# Antibody Fv design review: tail assembly chaperone

Target, tail assembly chaperone: MTARAHNPRPGVVLEIIRERETQHAVWGEQNHPAGTGPDVMLLGTLSRFSNLRDVAKVHTDIKAHAGKVTFADILVEEVFEALAEEDPAKLRAELIQVAAVAAQWAEAIDRAEAAR

Starting Fv, numbered sequentially along each chain: VH: EVQLLESGGGLVQPGGSLRLSCAASGFISDLDYLSWVRQAPGKGLEWVSSIIEVLRSTYYADSVKGRFTISRDNSKNTLYLQMNSLRAEDTAVYYCARMPLDYKNPEKESVVWGQGTTVTVSS VL: QAVLTQPASLSASPGASASLTCTLRSGDSVGGLHIYWYQQKPGSPPQYLLRYQSDSDKQQGSGVPSRFSGSKDASANAGILLISGLQSEDEADYYCMIWEDYDQVFGGGTKLTVL

Computed backbone of the complex, before any changes:
């Protein structure tokens, strides 16, 4: 890996890689059940992940069409799409999308700070 | 394929009430934006009210707030508009409409309008 | 100040193009908005034509000919419905619509005459 010319703030993806290295140093390899699926209940609320996914989809869609969507809206939708998913291959793809939205948001924060 | 048919229109005096119905044939999702839109004679379209079942939420134009109530009966696949305290300016053709919000196949996700039912508020 | 402004009428010749504008009130921006277009012929309910946000985020209504298209004019703060190759059957009223939070707002409509 060649160093980038004068970039004091590494890319967000590289920071994610470094965070994973830190987590592994502290906790080692972690293996837990997924705990996901359309009928799984959020935190004793009696709301199923599938219902929360559907609420988030409609909310985010309407705000997007009104030109008012936020990163928070997008992230919430992606999280519940993942949490409502029971197929491991589809869950993996949804989790990559969750990570990508978080990274995109961090990049937007960096751009905003640079423009101050 | 979704089709919508309104009924319940008629002649009513100011201060009266009517209940409009919109019977749907075909599947209506809890994610769909179901609405009433009216058109006064010779005038343009005016959004009146909407319901989104999954949000358990109803929305109203300022001109009808407190007088009109939108509701849905999923067992009958029917949308309702209860209109109370009717005024002459409520005279219009009332359309129901369905706008899908679940982003599935775009070919099948067109906005659907009913044929309209006429409400006349007159002494 | 009306939220959406459309010219009351527009005339164009068969085979020509018509450009119908839907202008947002000052203080609102067309940039991220999805603009919906509807056609209404006399005695009939409205029919959905298309939705436009950008060339990468748009939808044509089922069975709507490709000669109907959407665009935006950012300098005029307006959505645009373009109808190319005008036919006599295109004579109708045309409405734009946008979301305002969970509410819908319609423009006043444009009567297109094909002469």
């Amino acid at each position: 890996m060649t160093a980038r010319a004068h970039n004091p703030r590494p890319g967000v993806v590289l920071e994610i890689i470094r965070e994973r290295e830190t987590q592994h140093a502290v906790w080692g390899e972690q293996n837990h059940p997924a705990g996901t699926g359309p009928d799984v209940m959020l935190l004793g609320t009696l709301s199923r992940f599938s219902n929360l996914r559907d609420v988030a989809k409609v909310h985010t869609d309407i705000k997007a069409h009104a030109g008012k969507v936020t990163f928070a809206d997008i992230l919430v939708e992606e999280v519940f799409e993942a949490l409502a998913e029971e197929d491991p291959a589809k869950l993996r793809a949804e989790l990559i999308q969750v990570a990508a939205v978080a990274a995109q948001w961090a990049e937007a924060i960096d751009r905003a700070e640079a423009a101050r | 394929e979704v089709q919508l048919l309104e009924s319940g229109g008629g002649l009513v005096q100011p201060g009266g009430s009517l209940r409009l119905s919109c019977a749907a044939s075909g599947f209506i999702s809890d994610l769909d934006y179901l609405s009433w839109v009216r058109q006064a004679p010779g005038k343009g379209l005016e959004w009146v009210s909407s319901i989104i079942e999954v949000l358990r939420s109803t929305y109203y134009a300022d001109s009808v707030k407190g007088r009109f109530t939108i509701s849905r009966d999923n067992s009958k696949n029917t949308l309702y508009l209860q209109m109370n305290s009717l005024r002459a300016e409520d005279t219009a053709v009332y359309y129901c409409a369905r706008m899908p919000l679940d982003y599935k196949n775009p070919e099948k996700e067109s906005v659907v309008w009913g044929q309209g039912t006429t409400v006349t508020v007159s002494s | 100040q009306a939220v959406l402004t459309q010219p009351a009428s527009l005339s164009a010749s068969p085979g020509a193009s018509a450009s119908l504008t839907c202008t947002l009130r000052s203080g609102d921006s067309v940039g991220g908005l999805h603009i919906y277009w509807y056609q209404q012929k006399p005695g009939s309910p409205p029919q959905y034509l298309l939705r436009y946000q950008s060339d990468s985020d748009k939808q044509q209504g089922s069975g709507v000919p490709s000669r109907f298209s959407g665009s935006k004019d950012a300098s005029a703060n307006a959505g645009i419905l373009l109808i190319s190759g005008l036919q006599s059957e295109d004579e109708a009223d045309y409405y734009c619509m946008i979301w305002e939070d969970y509410d819908q707002v319609f423009g006043g409509g444009t009567k297109l005459t094909v002469l």

None of these binders was made or assayed; all structures and binding effects are predictions.

## The heavy-chain contacts and the light-chain loops

Round 1 introduced heavy L31N/I52W/Y103W. Heavy Leu31 had rested against target Asp54 and Val58, heavy Ile52 against Val58, and heavy Tyr103 against Lys57 and Asp61. The variant was predicted to bind far more weakly than the starting design, which remained the current lead. It could not be placed reliably on the target. Added polarity and bulk around target Val58 may have spoiled the fit.

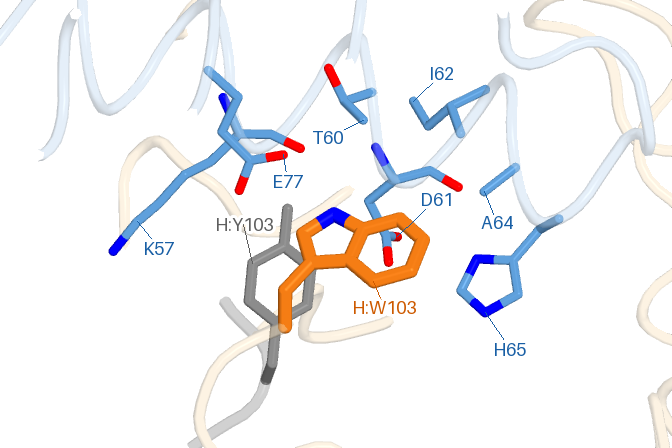
Heavy Y103W overlaid on the earlier pose, with the old side chain gray, the new one orange, and target residues including Lys57 and Asp61 blue. The close-ups each come from a single predicted structure, whose polar contacts are dashed; only those that persist from model to model count as bonds in the text.

Round 2 combined heavy L55I with light Y36F/W99S. Heavy Leu55 had covered target Val55 and Val58, light Tyr36 had grazed His65, and light Trp99 had spanned Ile62, His65 and Ala66. The predicted effect on binding was unfavorable. No dependable pose emerged, though a small, polar serine would plausibly leave the tryptophan's patch uncovered.

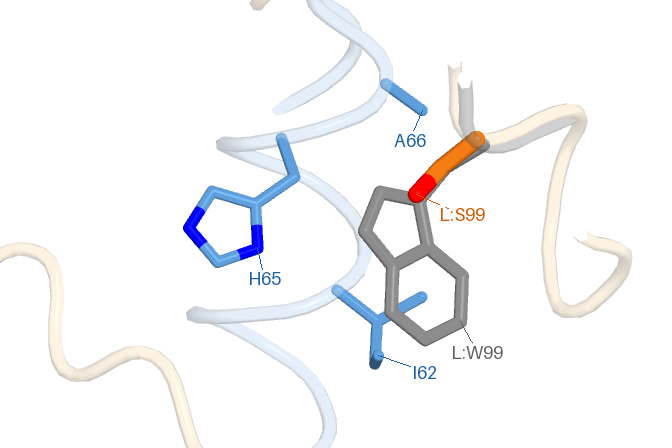
Light W99S beside target Ile62, His65 and Ala66.

Round 3 tried light L33K/D101E/Q104L. Light Leu33 had contacted target Ala66, light Asp101 had formed a salt bridge with target Lys68, and light Gln104 had no stable partner. Against the target, the set was computed to be roughly neutral and was not kept. The lysine and glutamate only skimmed the surface, and the bridge disappeared. New heavy CDR-H3 packing against target Ala64 and His65 may have compensated.

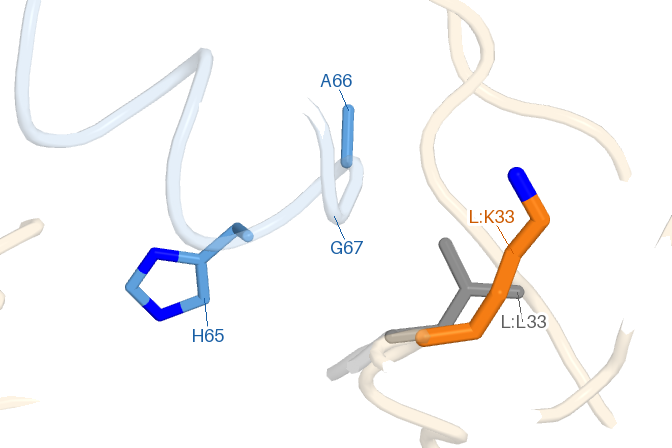
Light L33K near target His65, Ala66 and Gly67.

Round 4 paired heavy M99F, at a position without lasting target contact, with light L33K/W99F, where both old residues had touched target Ala66. Binding was expected to be on par with the current lead, which stayed. Light Lys33 hydrogen-bonded to the backbone of target Ala66. Light Phe99 held target His65 and Ala66 while heavy Tyr33 took up Ile62, suggesting that a smaller aromatic ring could suffice.

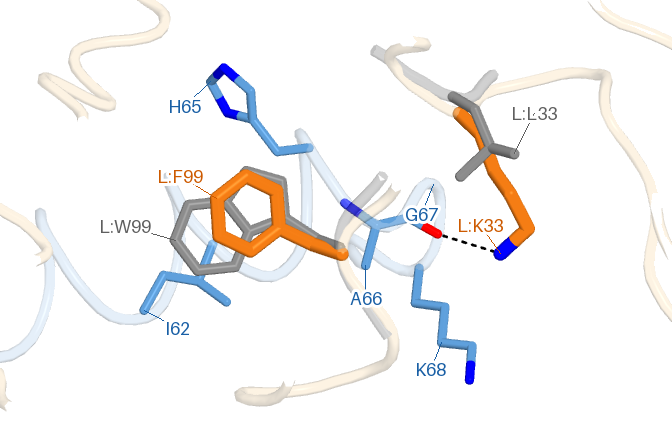
Light L33K/W99F with target Ile62, His65 and Ala66.

Round 5 made heavy L31K/I52V and light W99F, replacing two residues that had lain on target Val58 and the ring over Ile62, His65 and Ala66. The predicted effect was about null, and the mutations were dropped. Heavy Lys31 preserved its packing and added a salt bridge to target Asp54, while the shorter heavy Val52 scarcely reached Val58. Gain and loss may have cancelled.

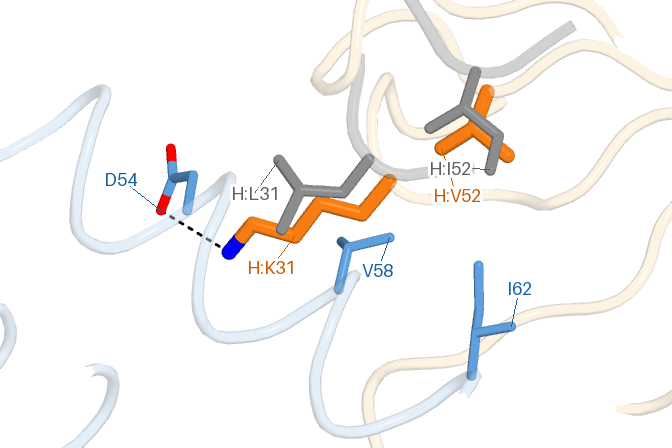
Heavy L31K/I52V beside target Asp54, Val58 and Ile62.

## CDR-H3 and the surrounding loops

Round 6 tested heavy Y33N/I52L/Y103V. Heavy Tyr33 had brushed target Ile62, heavy Ile52 had met Val58, and heavy Tyr103 had lain along Lys57 and Asp61. The modelled interaction was essentially unchanged, so the current lead stood. Heavy Leu52 still met target Val58, and heavy Val103 contacted His65 instead. A new salt bridge from heavy Lys104 to target Glu77 perhaps offset the lost aromatic packing.

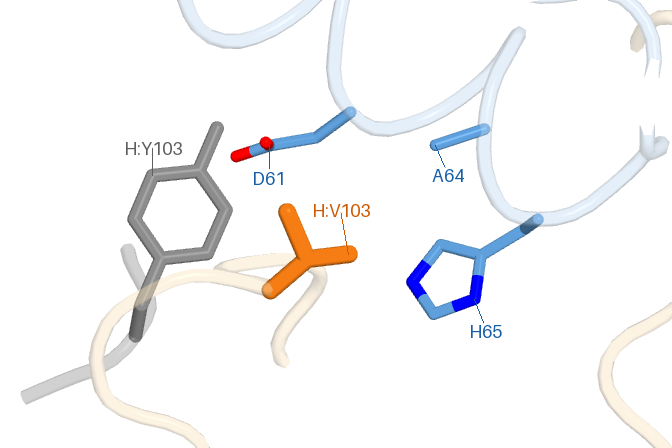
Heavy Y103V near target Asp61, Ala64 and His65, with the old binder overlaid on the new pose.

Round 7 introduced heavy L55I/M99F. The leucine had covered target Val55 and Val58; the methionine had no steady partner. The variant was predicted to bind more strongly and became the current lead. Heavy Ile55 retained only target Val55, and heavy Phe99 made no lasting contact. Elsewhere, heavy Tyr33 settled against target Ile62, heavy Asp102 met Lys57, and heavy Leu101 traded its Val58 contact for a backbone hydrogen bond to His65. Indirect repositioning of the loops seemed likely, although neither mutation was isolated.

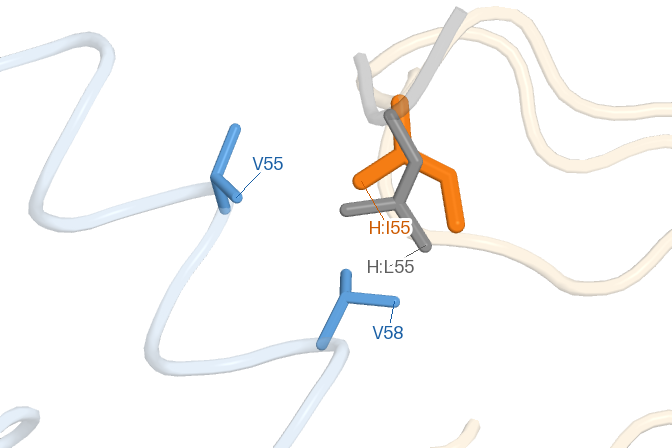
Heavy L55I beside target Val55 and Val58.

Round 8 combined heavy Y103R with light H34A. In the current lead, the tyrosine had contacted target Asp61 and Ala64, while the histidine had packed against target His65 and hydrogen-bonded to the backbones of Ala64 and His65. The computed effect on binding was unfavorable. Heavy Arg103 lay on target Ala64 and His65 without an acidic partner, and light Tyr36 lost its hold on His65. Light Ala34 kept only the contacts with target His65. These costs apparently outweighed gains that included salt bridges from heavy Lys104 to target Glu78 and Glu81.

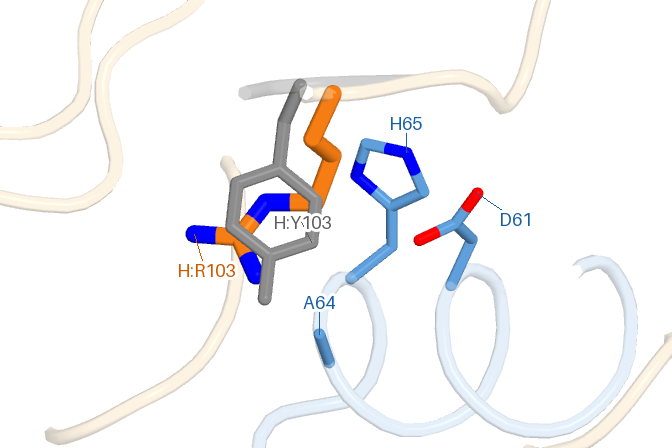
Heavy Y103R with target Asp61, Ala64 and His65.

Round 9 paired heavy D102Q with light W99I. The aspartate had bridged to target Lys57 while sitting near the like-charged Asp61, and the tryptophan had covered target Ile62, His65 and Ala66. Against this target, the pair was predicted to be strongly unfavorable. No trustworthy pose was found, so blaming the removal of both a salt bridge and an aromatic surface remained conjecture.

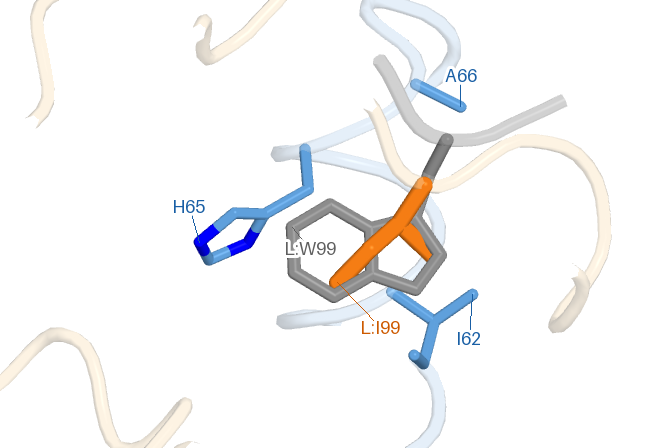
Light W99I beside target Ile62, His65 and Ala66.

Round 10 made heavy I55L/Y103R and light G31E. Heavy Ile55 had touched target Val55, heavy Tyr103 had touched Asp61 and Ala64, and light Gly31 had no regular contact. Stronger binding was expected, and this variant became the current lead. Heavy Arg103 now formed salt bridges with target Asp61 and Glu77, and heavy Lys104 with Glu78 and Glu81. The restored heavy Leu55 regained target Val58, while light Glu31 grazed Gly67. Matching the acidic patch probably helped, though round 8 suggested that the arginine's value depended on its surroundings.

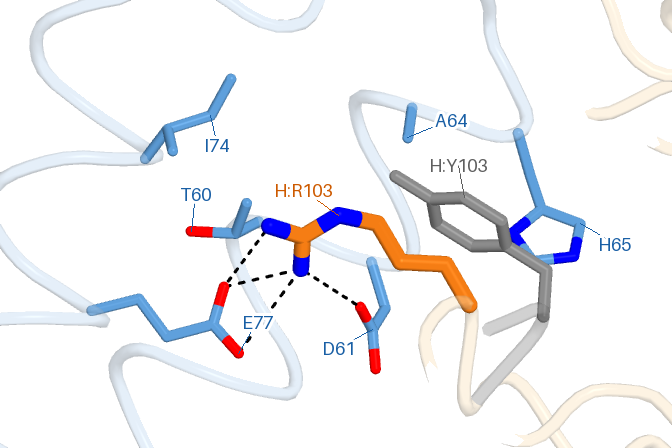
Heavy Y103R among target residues including Asp61, Ala64 and Glu77.

## CDR-L3 and the end of the target helix

Round 11 tried heavy Y33M with light R51S/W99Q. Heavy Tyr33 had leaned on target Ile62, light framework Arg51 had skimmed His65, and light Trp99 had covered both, plus Ala66. The predicted effect on binding was adverse. Light Gln99 retained target His65 and Ala66 but lost Ile62, which heavy Met33 hardly reached, and light Ser51 had no stable contact. Uncovering that hydrophobic isoleucine was a plausible cause.

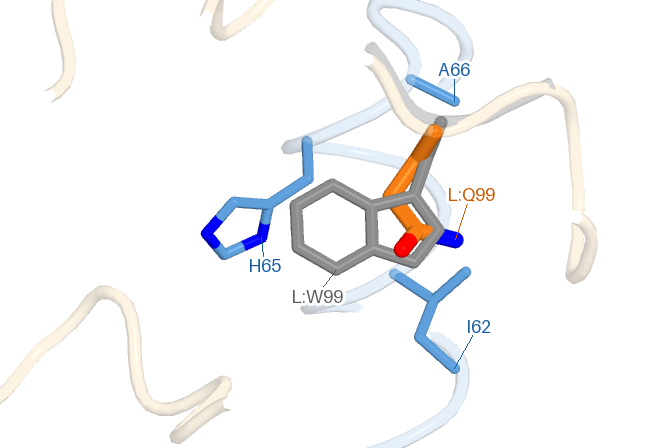
Light W99Q with target Ile62, His65 and Ala66.

Round 12 combined heavy Y33N with light D101S/Y102R. Both tyrosines had contacted target Ile62, light Tyr102 had also hydrogen-bonded to target His59, and light Asp101 had paired with Lys68. The modelled interaction was weaker than the current lead's. The hydrogen bond and salt bridge vanished, and these positions kept at most glancing contacts. Since round 3 had tolerated losing that bridge, the tyrosines were the likelier loss.

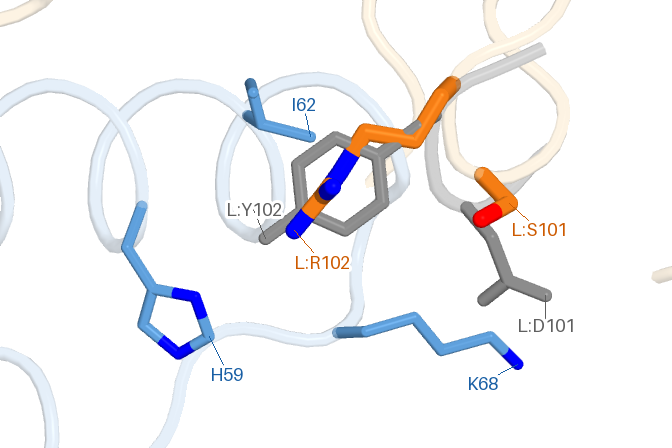
Light D101S/Y102R near target His59, Ile62 and Lys68.

Round 13 introduced light E31H/W99I/D101M. The glutamate had brushed target Gly67, the tryptophan had spanned Ile62, His65 and Ala66, and the aspartate had bridged to Lys68. The variant was expected to bind more weakly than the current lead. Light His31 found no steady partner, light Ile99 reached only target Ile62, and uncharged light Met101 could not form the bridge. Reduced coverage of the helix end probably contributed.

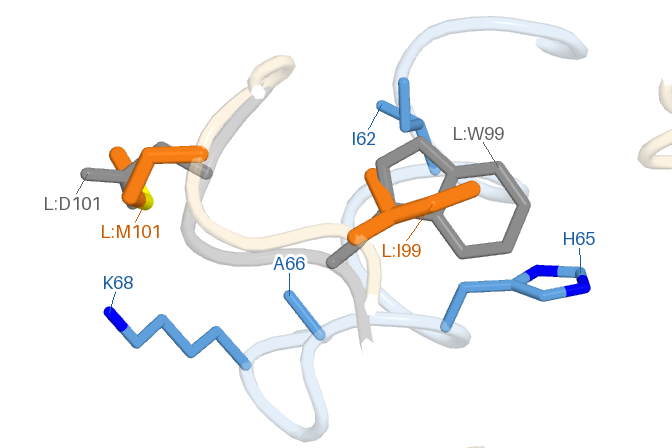
Light W99I/D101M beside target Ile62, His65, Ala66 and Lys68.

## CDR-H2, CDR-H3 and CDR-L1 along the helix

Round 14 made heavy E53D/P100K and light H34A. Neither heavy residue had consistently touched the target, whereas light His34 had packed against target His65 and shared a backbone-to-backbone hydrogen bond with it. The computed effect on binding was favorable, making this the current lead. Light Ala34 preserved both interactions, and the new heavy residues still lacked steady contacts. Heavy Val54 gained target Val55, and heavy Leu101 gained Asp61 and a backbone hydrogen bond to Lys57. Meanwhile, heavy Tyr33 released target Ile62 and heavy Asp102 released Lys57. Removing the proline may have let CDR-H3 resettle, but the contacts did not clearly explain the gain.

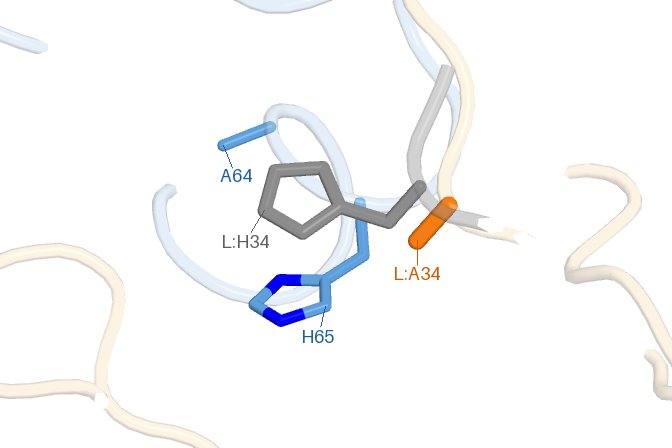
Light H34A beside target Ala64 and His65.

Round 15 tested heavy V54Y/R103L with light G32E. Heavy Val54 had nestled among target Asp54, Val55 and Val58. Heavy Arg103 had engaged target Thr60, Asp61, Ala64 and Glu77, and light Gly32 had grazed Ala64 and Gly67. Against the target, the combination was predicted to be far worse. No reliable pose resulted; crowding at two small residues and loss of the positive charge were possible reasons.

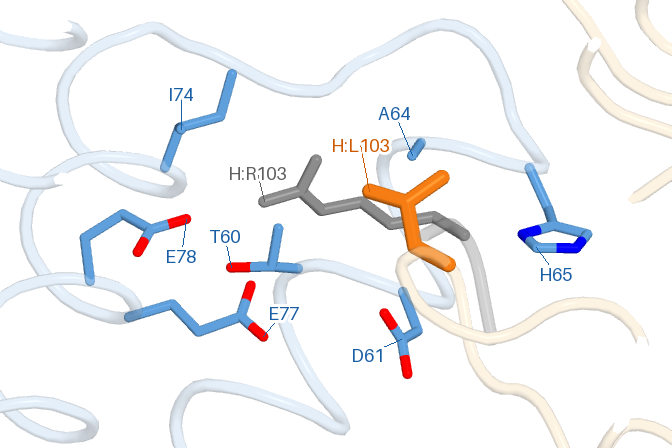
Heavy R103L among target residues including Thr60, Asp61 and Glu77.

## The whole interface

The best design came from round 14 and carried heavy E53D/M99F/P100K/Y103R and light G31E/H34A. It was predicted to bind far better than the starting Fv, with a confidently modelled interface.

Final Fv: VH: EVQLLESGGGLVQPGGSLRLSCAASGFISDLDYLSWVRQAPGKGLEWVSSIIDVLRSTYYADSVKGRFTISRDNSKNTLYLQMNSLRAEDTAVYYCARFKLDRKNPEKESVVWGQGTTVTVSS VL: QAVLTQPASLSASPGASASLTCTLRSGDSVEGLAIYWYQQKPGSPPQYLLRYQSDSDKQQGSGVPSRFSGSKDASANAGILLISGLQSEDEADYYCMIWEDYDQVFGGGTKLTVL

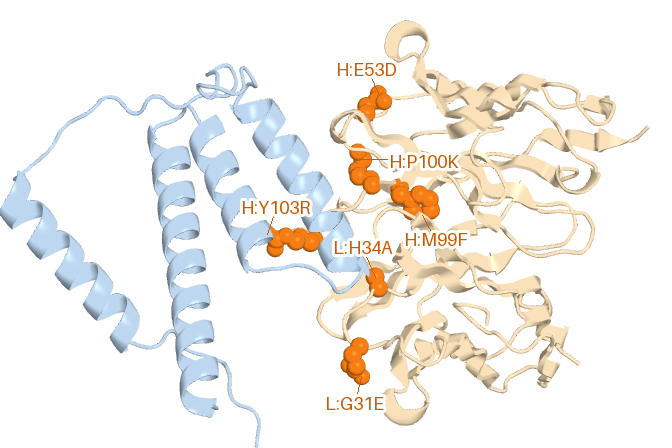
The final complex, with the target pale blue, the binder pale orange, and side chains differing from the start as orange spheres.

The predictions favored aliphatic side chains at heavy 31, 52, 54 and 55 around target Val55 and Val58, although lysine appeared tolerable at heavy 31. They also favored positive charges at heavy 103 and 104, provided these reached the target's acidic patch of Asp61, Glu77, Glu78 and Glu81. Heavy Phe99 and Lys100 accompanied gains without steadily touching the target.

On the light chain, the favored designs kept an aromatic ring at 99 over target His65 and Ala66, and a tyrosine at 102 against target His59 and Ile62. Alanine sufficed at light 34, which bonded through its backbone, and the bridge from light Asp101 to target Lys68 seemed dispensable in one setting.

Because mutations always came in groups, the cautions remained inferences. The predictions argued against bulky aromatics at heavy 52 or 54, against stripping the packing from target Ile62, and most consistently against a nonaromatic residue at light 99.